# Fitting a minibinder to a helix and strand edge of PRVXT_001373

A binder for this site had to cover a greasy patch while accommodating the charges around it. The target was the UPF0102 protein PRVXT_001373 from Proteinivorax, or possibly one domain of it. At the site, a helix bearing acidic, basic and nonpolar side chains lay beside a strand with exposed backbone groups, which are costly to bury without hydrogen-bonding partners. All structures and binding effects described here were predicted by computation, and none was measured in a laboratory.

Target sequence: MNNQQLARYGEKLAVEFLMSNGLKIIEVNYRCKLGEIDIIAREKGVIVFCEVKTRKNKNIVHPFSSITTKKLYTISKVAHFFILTNHLENRDYRIDAIAVYFEKENPRIKWIKNCTY

Starting design, a 66-residue minibinder: MSVIEYFLRNASNEEEARHLMRLAIANILGIEDEDDVDFTPEVAREMMEEQGVDPELAERFLRRFR

Computed backbone of the complex, before any changes:
């Protein structure tokens, strides 16, 4: 499986994972002029903007929970645009990360809620 | 895109497409057990129309739905 196929598969697994945890999926692969967000979902009254990272294995030592400052800035701009264009200003929101990695053929998921601080 | 369209575009085969469609409908409607979804061609068509799924993609799915 090449890197593009792996990323697509990991993204699909992340969507399924969030559904299984009771989140309602609003958008997948949301794109606008300011950038992209992998998954937009709702957990009760909170709008959740999810970044998905997929790796072949766990051997990479750095924490999956880290989203770069630059990436967080981009996600925040896109999230703000989404909120304004959908009239969701009254809702709380957060940014989550989902790390998908494989131990051989077995997918593993780590869900990091509220990874902005 | 809607989660319905996303699953239709990313399913590996027709059997997976049907499974993922049922999950997506349950998610949209707030049904906790996807086995409770009334999964008929009519329900699938209605859901795909409501979610703005590409009409050509929707018709391809429905043609194979028995």
């Amino acid at each position: 499986m090449n890197n593009q196929q792996l990323a697509r598969y990991g993204e699909k697994l992340a969507v399924e994972f969030l559904m299984s945890n009771g989140l309602k999926i609003i958008e997948v692969n949301y794109r606008c002029k300011l950038g992209e967000i992998d998954i937009i979902a709702r957990e009760k009254g909170v709008i959740v903007f999810c970044e998905v990272k997929t790796r072949k294995n766990k051997n990479i030592v750095h924490p999956f929970s880290s989203i770069t400052t630059k990436k967080l800035y981009t996600i925040s701009k896109v999230a703000h645009f989404f909120i304004l264009t959908n009239h969701l200003e009254n809702r709380d929101y957060r940014i989550d990360a989902i790390a998908v990695y494989f131990e051989k053929e077995n997918p593993r998921i780590k869900w990091i809620k509220n990874c902005t601080y | 895109m809607s989660v319905i369209e996303y699953f239709l575009r990313n399913a590996s085969n027709e059997e997976e497409a049907r499974h993922l469609m049922r999950l997506a409908i349950a998610n949209i409607l707030g049904i906790e057990d996807e086995d409770d979804v009334d999964f008929t061609p009519e329900v699938a068509r209605e859901m795909m129309e409501e979610q703005g799924v590409d009409p050509e993609l929707a018709e391809r799915f429905l043609r194979r739905f028995r």

The binder began with its first two helices against the target. Its Met1 made backbone hydrogen bonds to target Glu27 and Val28, while its Val3, Tyr6 and Phe7 spread over a patch formed by target Val15, Met19, Ile25 and Val28. From the second helix, binder Glu16 paired with target Lys12, binder Leu20 rested against target Glu16, and binder Asn27 reached the start of the strand.

Each round applied substitutions to the working design, meaning the best one so far, and was judged against it.

## Round 1

Binder Ser12 to Glu and His19 to Arg were together predicted to boost binding. Loop residue Ser12 had grazed target Lys12, and the glutamate only brushed that lysine and target Tyr9. In the second helix, His19 had lacked a steady partner, whereas the longer, positively charged arginine formed a salt bridge with target Glu16. Binder Leu23 also gained contact with target Met19. The salt bridge was a plausible source of the gain, although neither substitution was tested alone. Both entered the working design.

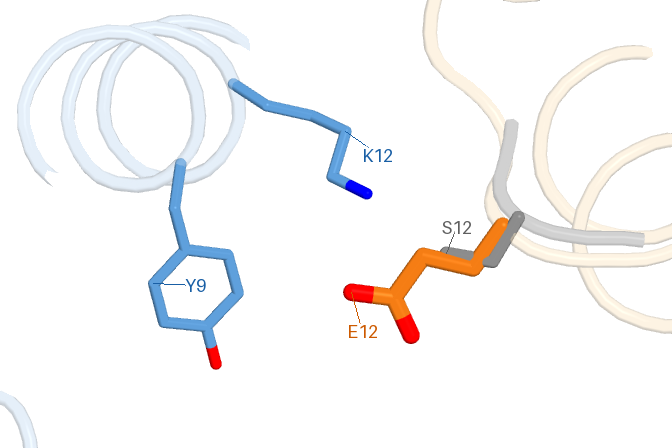
Binder Ser12 to Glu near target Tyr9 and Lys12, with the old side chain in gray, the new one in orange and target residues in blue. Dashes in these pictures mark polar contacts in a single prediction; some don't hold up in repeat predictions, and the text doesn't count them.

## Round 2

For binder Glu12 to Tyr with Asn27 to Ile, the predicted effect was strongly negative. The variant could not be placed reliably on the target. Asn27 had lain against target Met19 and Lys24 and hydrogen-bonded to the backbone of target Leu23 and Ile25. An isoleucine side chain cannot make such bonds, which suggested a cause, though the tyrosine may have contributed. The pair was discarded.

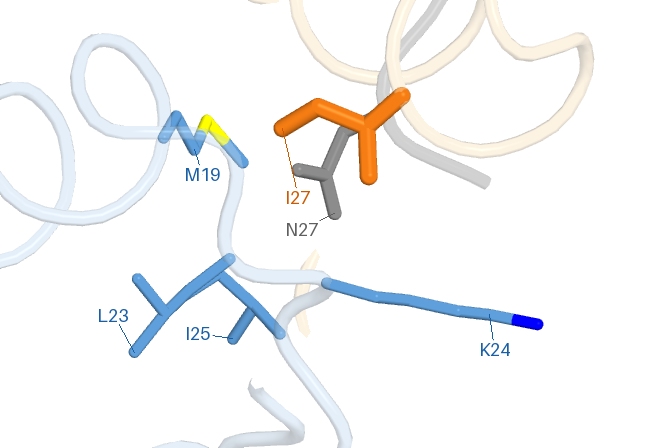
Binder Asn27 to Ile, laid onto the earlier design's pose, beside target Met19, Leu23, Lys24 and Ile25.

## Round 3

Binder Arg60 to Ala was computed to be neutral. This position in the fourth helix had no lasting contact with the target in either form, so removing its charge apparently cost little. The working design kept Arg60.

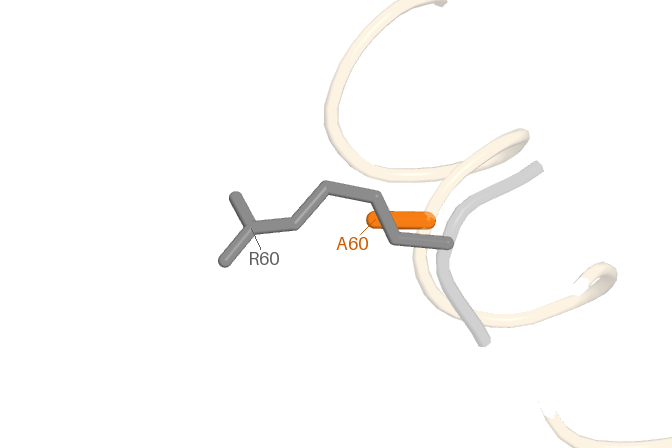
Binder Arg60 to Ala, with no target residue close enough to draw.

## Round 4

Binder Asn27 to Met was predicted to diminish binding sharply. Methionine still touched target Met19 and Lys24 and also lay against Ile25, but the hydrogen bonds to the target backbone disappeared. Binder Val3 lost its contact with target Met19 as well. This single substitution suggested that nonpolar bulk could not replace an amide that satisfied exposed backbone groups. Asn27 stayed.

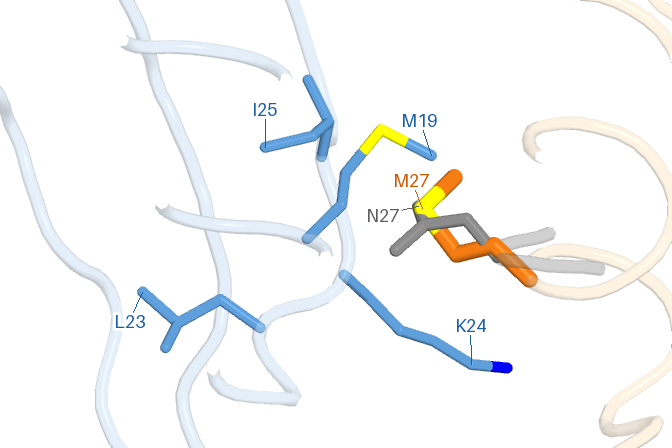
Binder Asn27 to Met among target Met19, Leu23, Lys24 and Ile25.

## Round 5

Binder Tyr6 to His and Leu23 to Val were computed to be highly unfavorable together, leaving no dependable model of the complex. In the first helix, Tyr6 had nestled against target Glu11, Lys12 and Val28, hydrogen-bonding to Glu11 and the backbone of Lys12. In the second, Leu23 had covered target Met19. Both replacements were smaller and may have fallen short of those partners. Neither was kept.

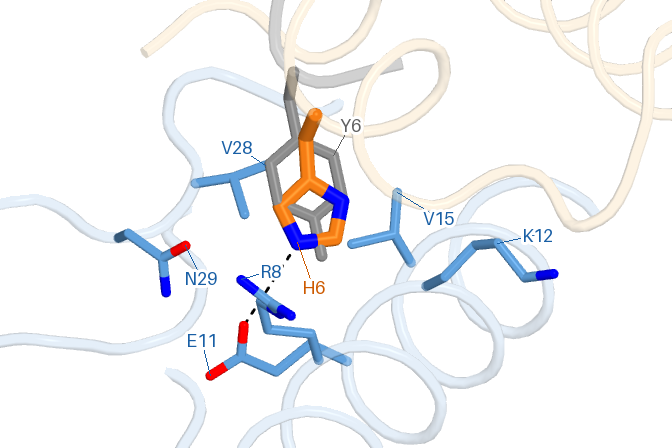
Binder Tyr6 to His, with nearby target residues including Glu11, Lys12, Val15 and Val28.

## Round 6

The predicted effect of binder Leu20 to Lys was negative. Leucine had leaned against target Glu16, and lysine formed a salt bridge with it. However, binder Arg19 lost its own bridge to that glutamate, and binder Asn10 lost its contact with target Arg8 and its backbone hydrogen bond to target Lys12. The lysine appeared to compete for a partner that was already taken, so the new ion pair merely replaced an old one. Leu20 was retained.

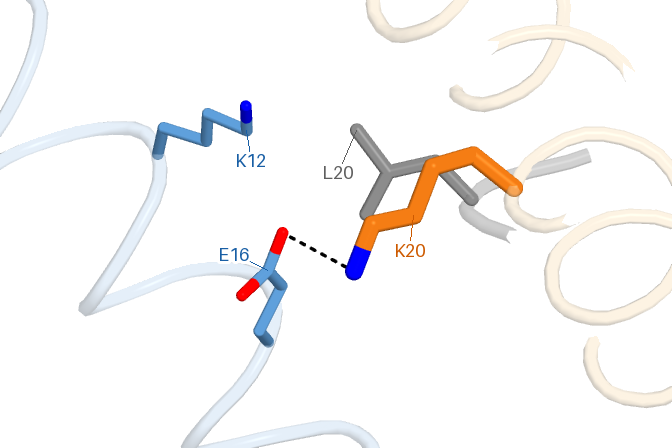
Binder Leu20 to Lys beside target Lys12 and Glu16.

## Round 7

With binder Arg19 to Phe, the computed effect was very unfavorable. No trustworthy bound arrangement emerged. An uncharged aromatic ring could not reproduce the salt bridge to target Glu16, which pointed to a need for positive charge at this position. The arginine remained.

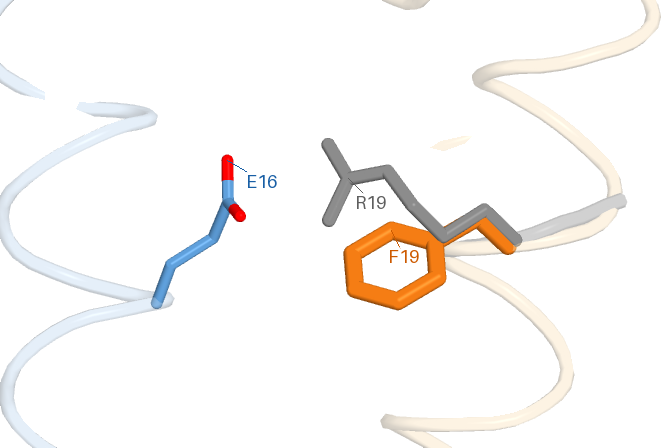
Binder Arg19 to Phe, laid onto the earlier design's pose, near target Glu16.

## Round 8

Binder Asn10 to Thr and Met21 to Val had a positive predicted effect. At the end of the first helix, threonine kept the backbone hydrogen bond to target Lys12 but gave up the asparagine's contact with target Arg8. Position 21, in the second helix, had no steady target contact before or after. Binder Tyr6 newly touched target Val15, perhaps because the first helix sat slightly differently, but the gain could not be assigned to either substitution. Both were carried forward.

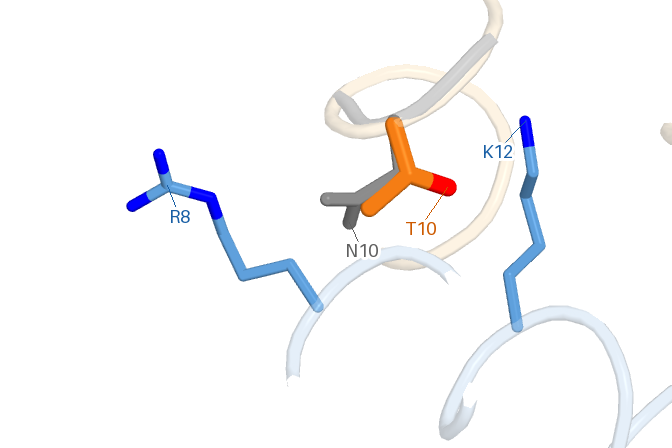
Binder Asn10 to Thr near target Arg8 and Lys12.

## Round 9

Binder Val3 to Ile with Thr10 to Glu was predicted to diminish binding. Valine had fitted among target Met19, Ile25 and Val28, while the larger isoleucine touched only Ile25. The glutamate gained a salt bridge with target Arg8, but the backbone hydrogen bond from position 10 to target Lys12 was lost. An exposed ion pair was probably too little compensation for these losses. The working design was unchanged.

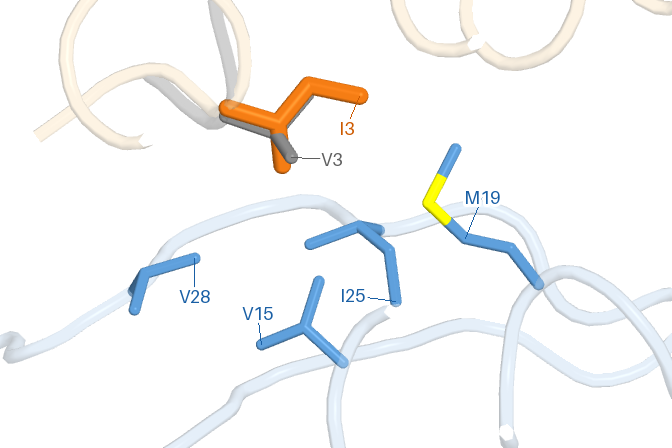
Binder Val3 to Ile beside target Val15, Met19, Ile25 and Val28.

## Round 10

Binder Leu20 to Met and Ile28 to Leu were computed to be strongly unfavorable. Methionine lay against target Glu16 much as leucine had. At position 28, in the second helix, light contact with target Lys24 extended to Ile25. The only contact lost was between binder Val3 and target Val28, which hardly explained so large a drop. The pair was set aside.

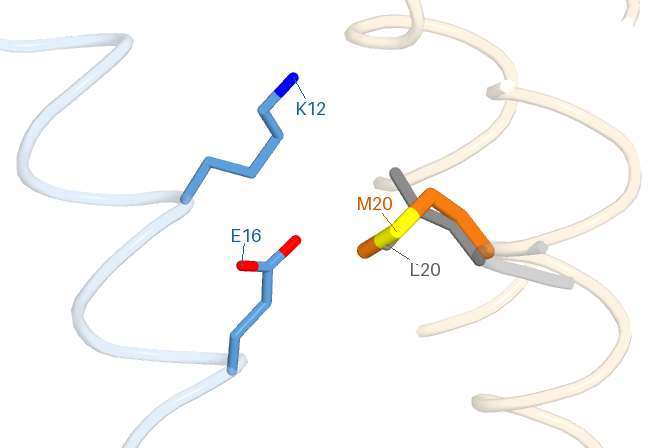
Binder Leu20 to Met near target Lys12 and Glu16.

## Round 11

The predicted effect of binder Arg19 to Val with Ile28 to Glu was severely negative. Valine, short and uncharged, lost the link to target Glu16. The glutamate formed a salt bridge with target Lys24, while binder Val3 again slipped off target Val28. Losing the arginine fitted the result of round 7, but both poorly performing variants with a change at position 28 left Ile28 as a possible factor too. Neither substitution was adopted.

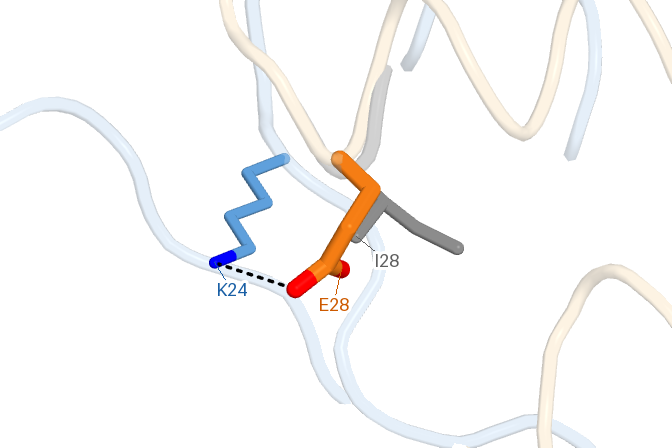
Binder Ile28 to Glu beside target Lys24.

## Round 12

Binder Tyr6 to Asp was predicted to diminish binding greatly. Of the tyrosine's nonpolar contacts, only that with target Val28 survived, and its hydrogen bonds vanished. The aspartate also put a negative charge close to target Glu11, and binder Thr10 lost its backbone hydrogen bond to target Lys12. Lost ring surface and charge repulsion probably both mattered. Tyr6 stayed.

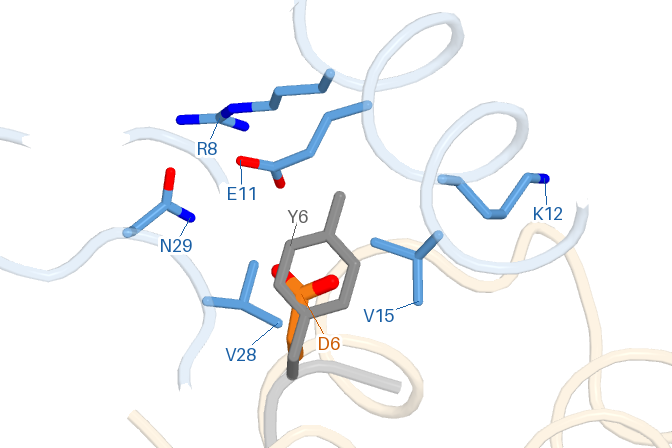
Binder Tyr6 to Asp, with nearby target residues including Glu11, Lys12, Val15 and Val28.

## Round 13

Combining binder Tyr6 to Asp with Asn27 to Glu was computed to be highly unfavorable. This time no credible pose was found. The aspartate had already been damaging alone, and a charged glutamate lacks the asparagine's amide hydrogens for bonding to backbone carbonyls. Both anchoring points were probably compromised, and the variant was dropped.

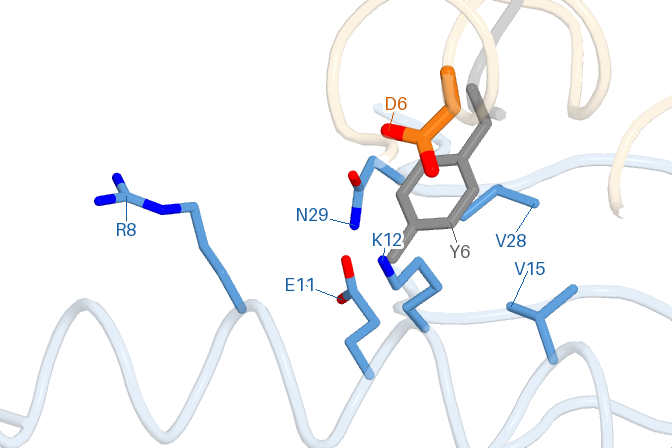
Binder Tyr6 to Asp, laid onto the earlier design's pose, near target Glu11, Lys12, Val15 and Val28.

## Round 14

Binder Glu34 to Pro was predicted to boost binding. Neither residue made steady contact with the target from this loop, so the interface offered no explanation. Proline restricts the backbone and may have stiffened the loop following the second helix. Pro34 joined the working design.

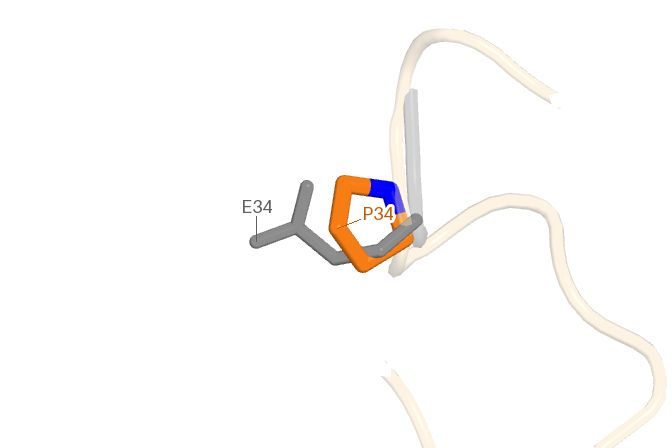
Binder Glu34 to Pro, with no target residue within drawing range.

## Round 15

Binder Ile4 to Leu left predicted binding essentially unchanged. Although position 4 adjoined binder Val3 in the first helix, neither of these similarly sized side chains engaged the target consistently. Ile4 was kept.

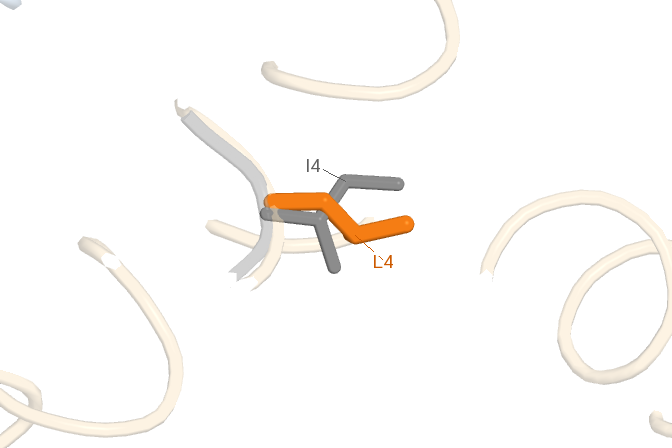
Binder Ile4 to Leu, with no target residue near enough to show.

## Round 16

For binder Asp38 to Ser, the predicted effect was strongly negative. This loop position had no persistent target contact in either form, leaving the drop unexplained at the interface. The aspartate may have supported the binder's own fold. It remained in place.

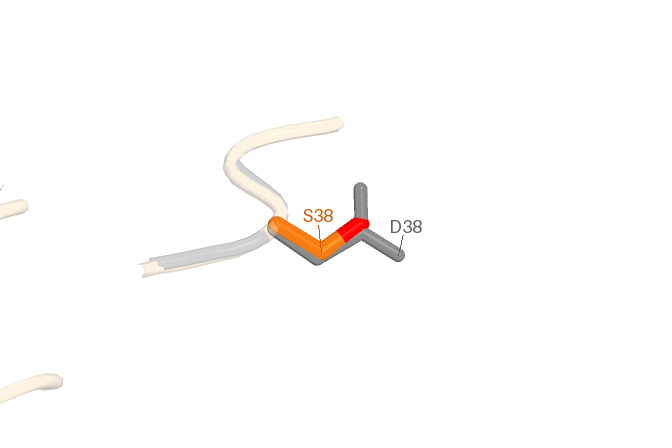
Binder Asp38 to Ser, with no target residue close enough to appear.

## Round 17

Binder Glu32 to Pro and Gln51 to Glu were computed to make little difference together. Position 32 lay in a loop and position 51 in the third helix, and neither held a target contact before or after. The benefit seen with proline at position 34 did not recur in this combination, which was not carried forward.

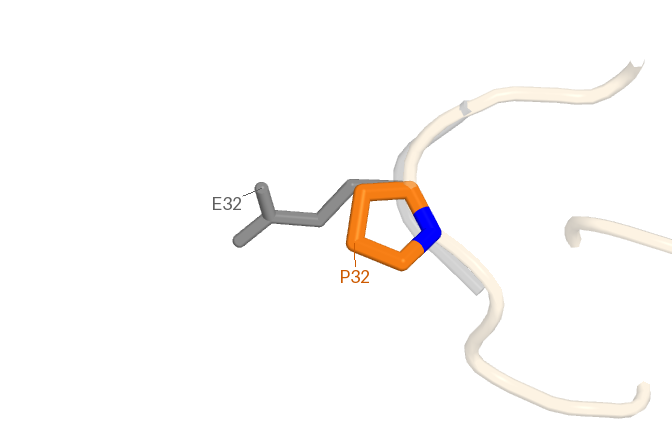
Binder Glu32 to Pro, with no target residue near enough to draw.

## The final design and what the target wanted

The best design came from round 14 and carried Asn10 to Thr, Ser12 to Glu, His19 to Arg, Met21 to Val and Glu34 to Pro. Its interface was modelled with confidence, and it was predicted to bind far better than the starting design.

Final sequence: MSVIEYFLRTAENEEEARRLVRLAIANILGIEDPDDVDFTPEVAREMMEEQGVDPELAERFLRRFR

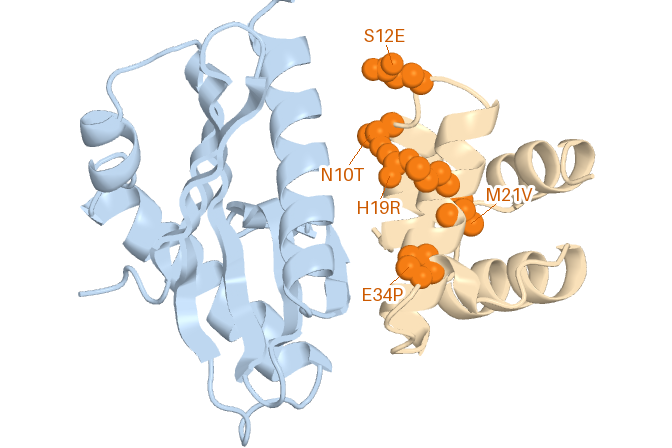
The final complex, with the target in pale blue, the binder in pale orange and side chains that differ from the start as orange spheres.

The predictions favored a nonpolar center held by well-placed polar groups. Binder Val3, Phe7 and Leu23 covered the patch around target Met19, and Met1 and Thr10 supplied backbone hydrogen bonds. The clearest preferences were for tyrosine at binder position 6, spanning target Val15 and Val28 while bonding to Glu11 and the Lys12 backbone, and for asparagine at position 27, bonding to the backbone of target Leu23 and Ile25. Along the target helix, the favored arrangement paired binder Arg19 with target Glu16, kept nonpolar binder Leu20 alongside, and set binder Glu16 against target Lys12.

The predictions argued against an acid at binder position 6, nonpolar replacements at 19 or 27, and a competing positive charge at 20. On weaker evidence from paired substitutions, they also argued against enlarging Val3 or replacing Ile28. New salt bridges did not pay off when established contacts were lost with them. Away from the interface, the predictions favored proline at binder position 34 and keeping aspartate at 38.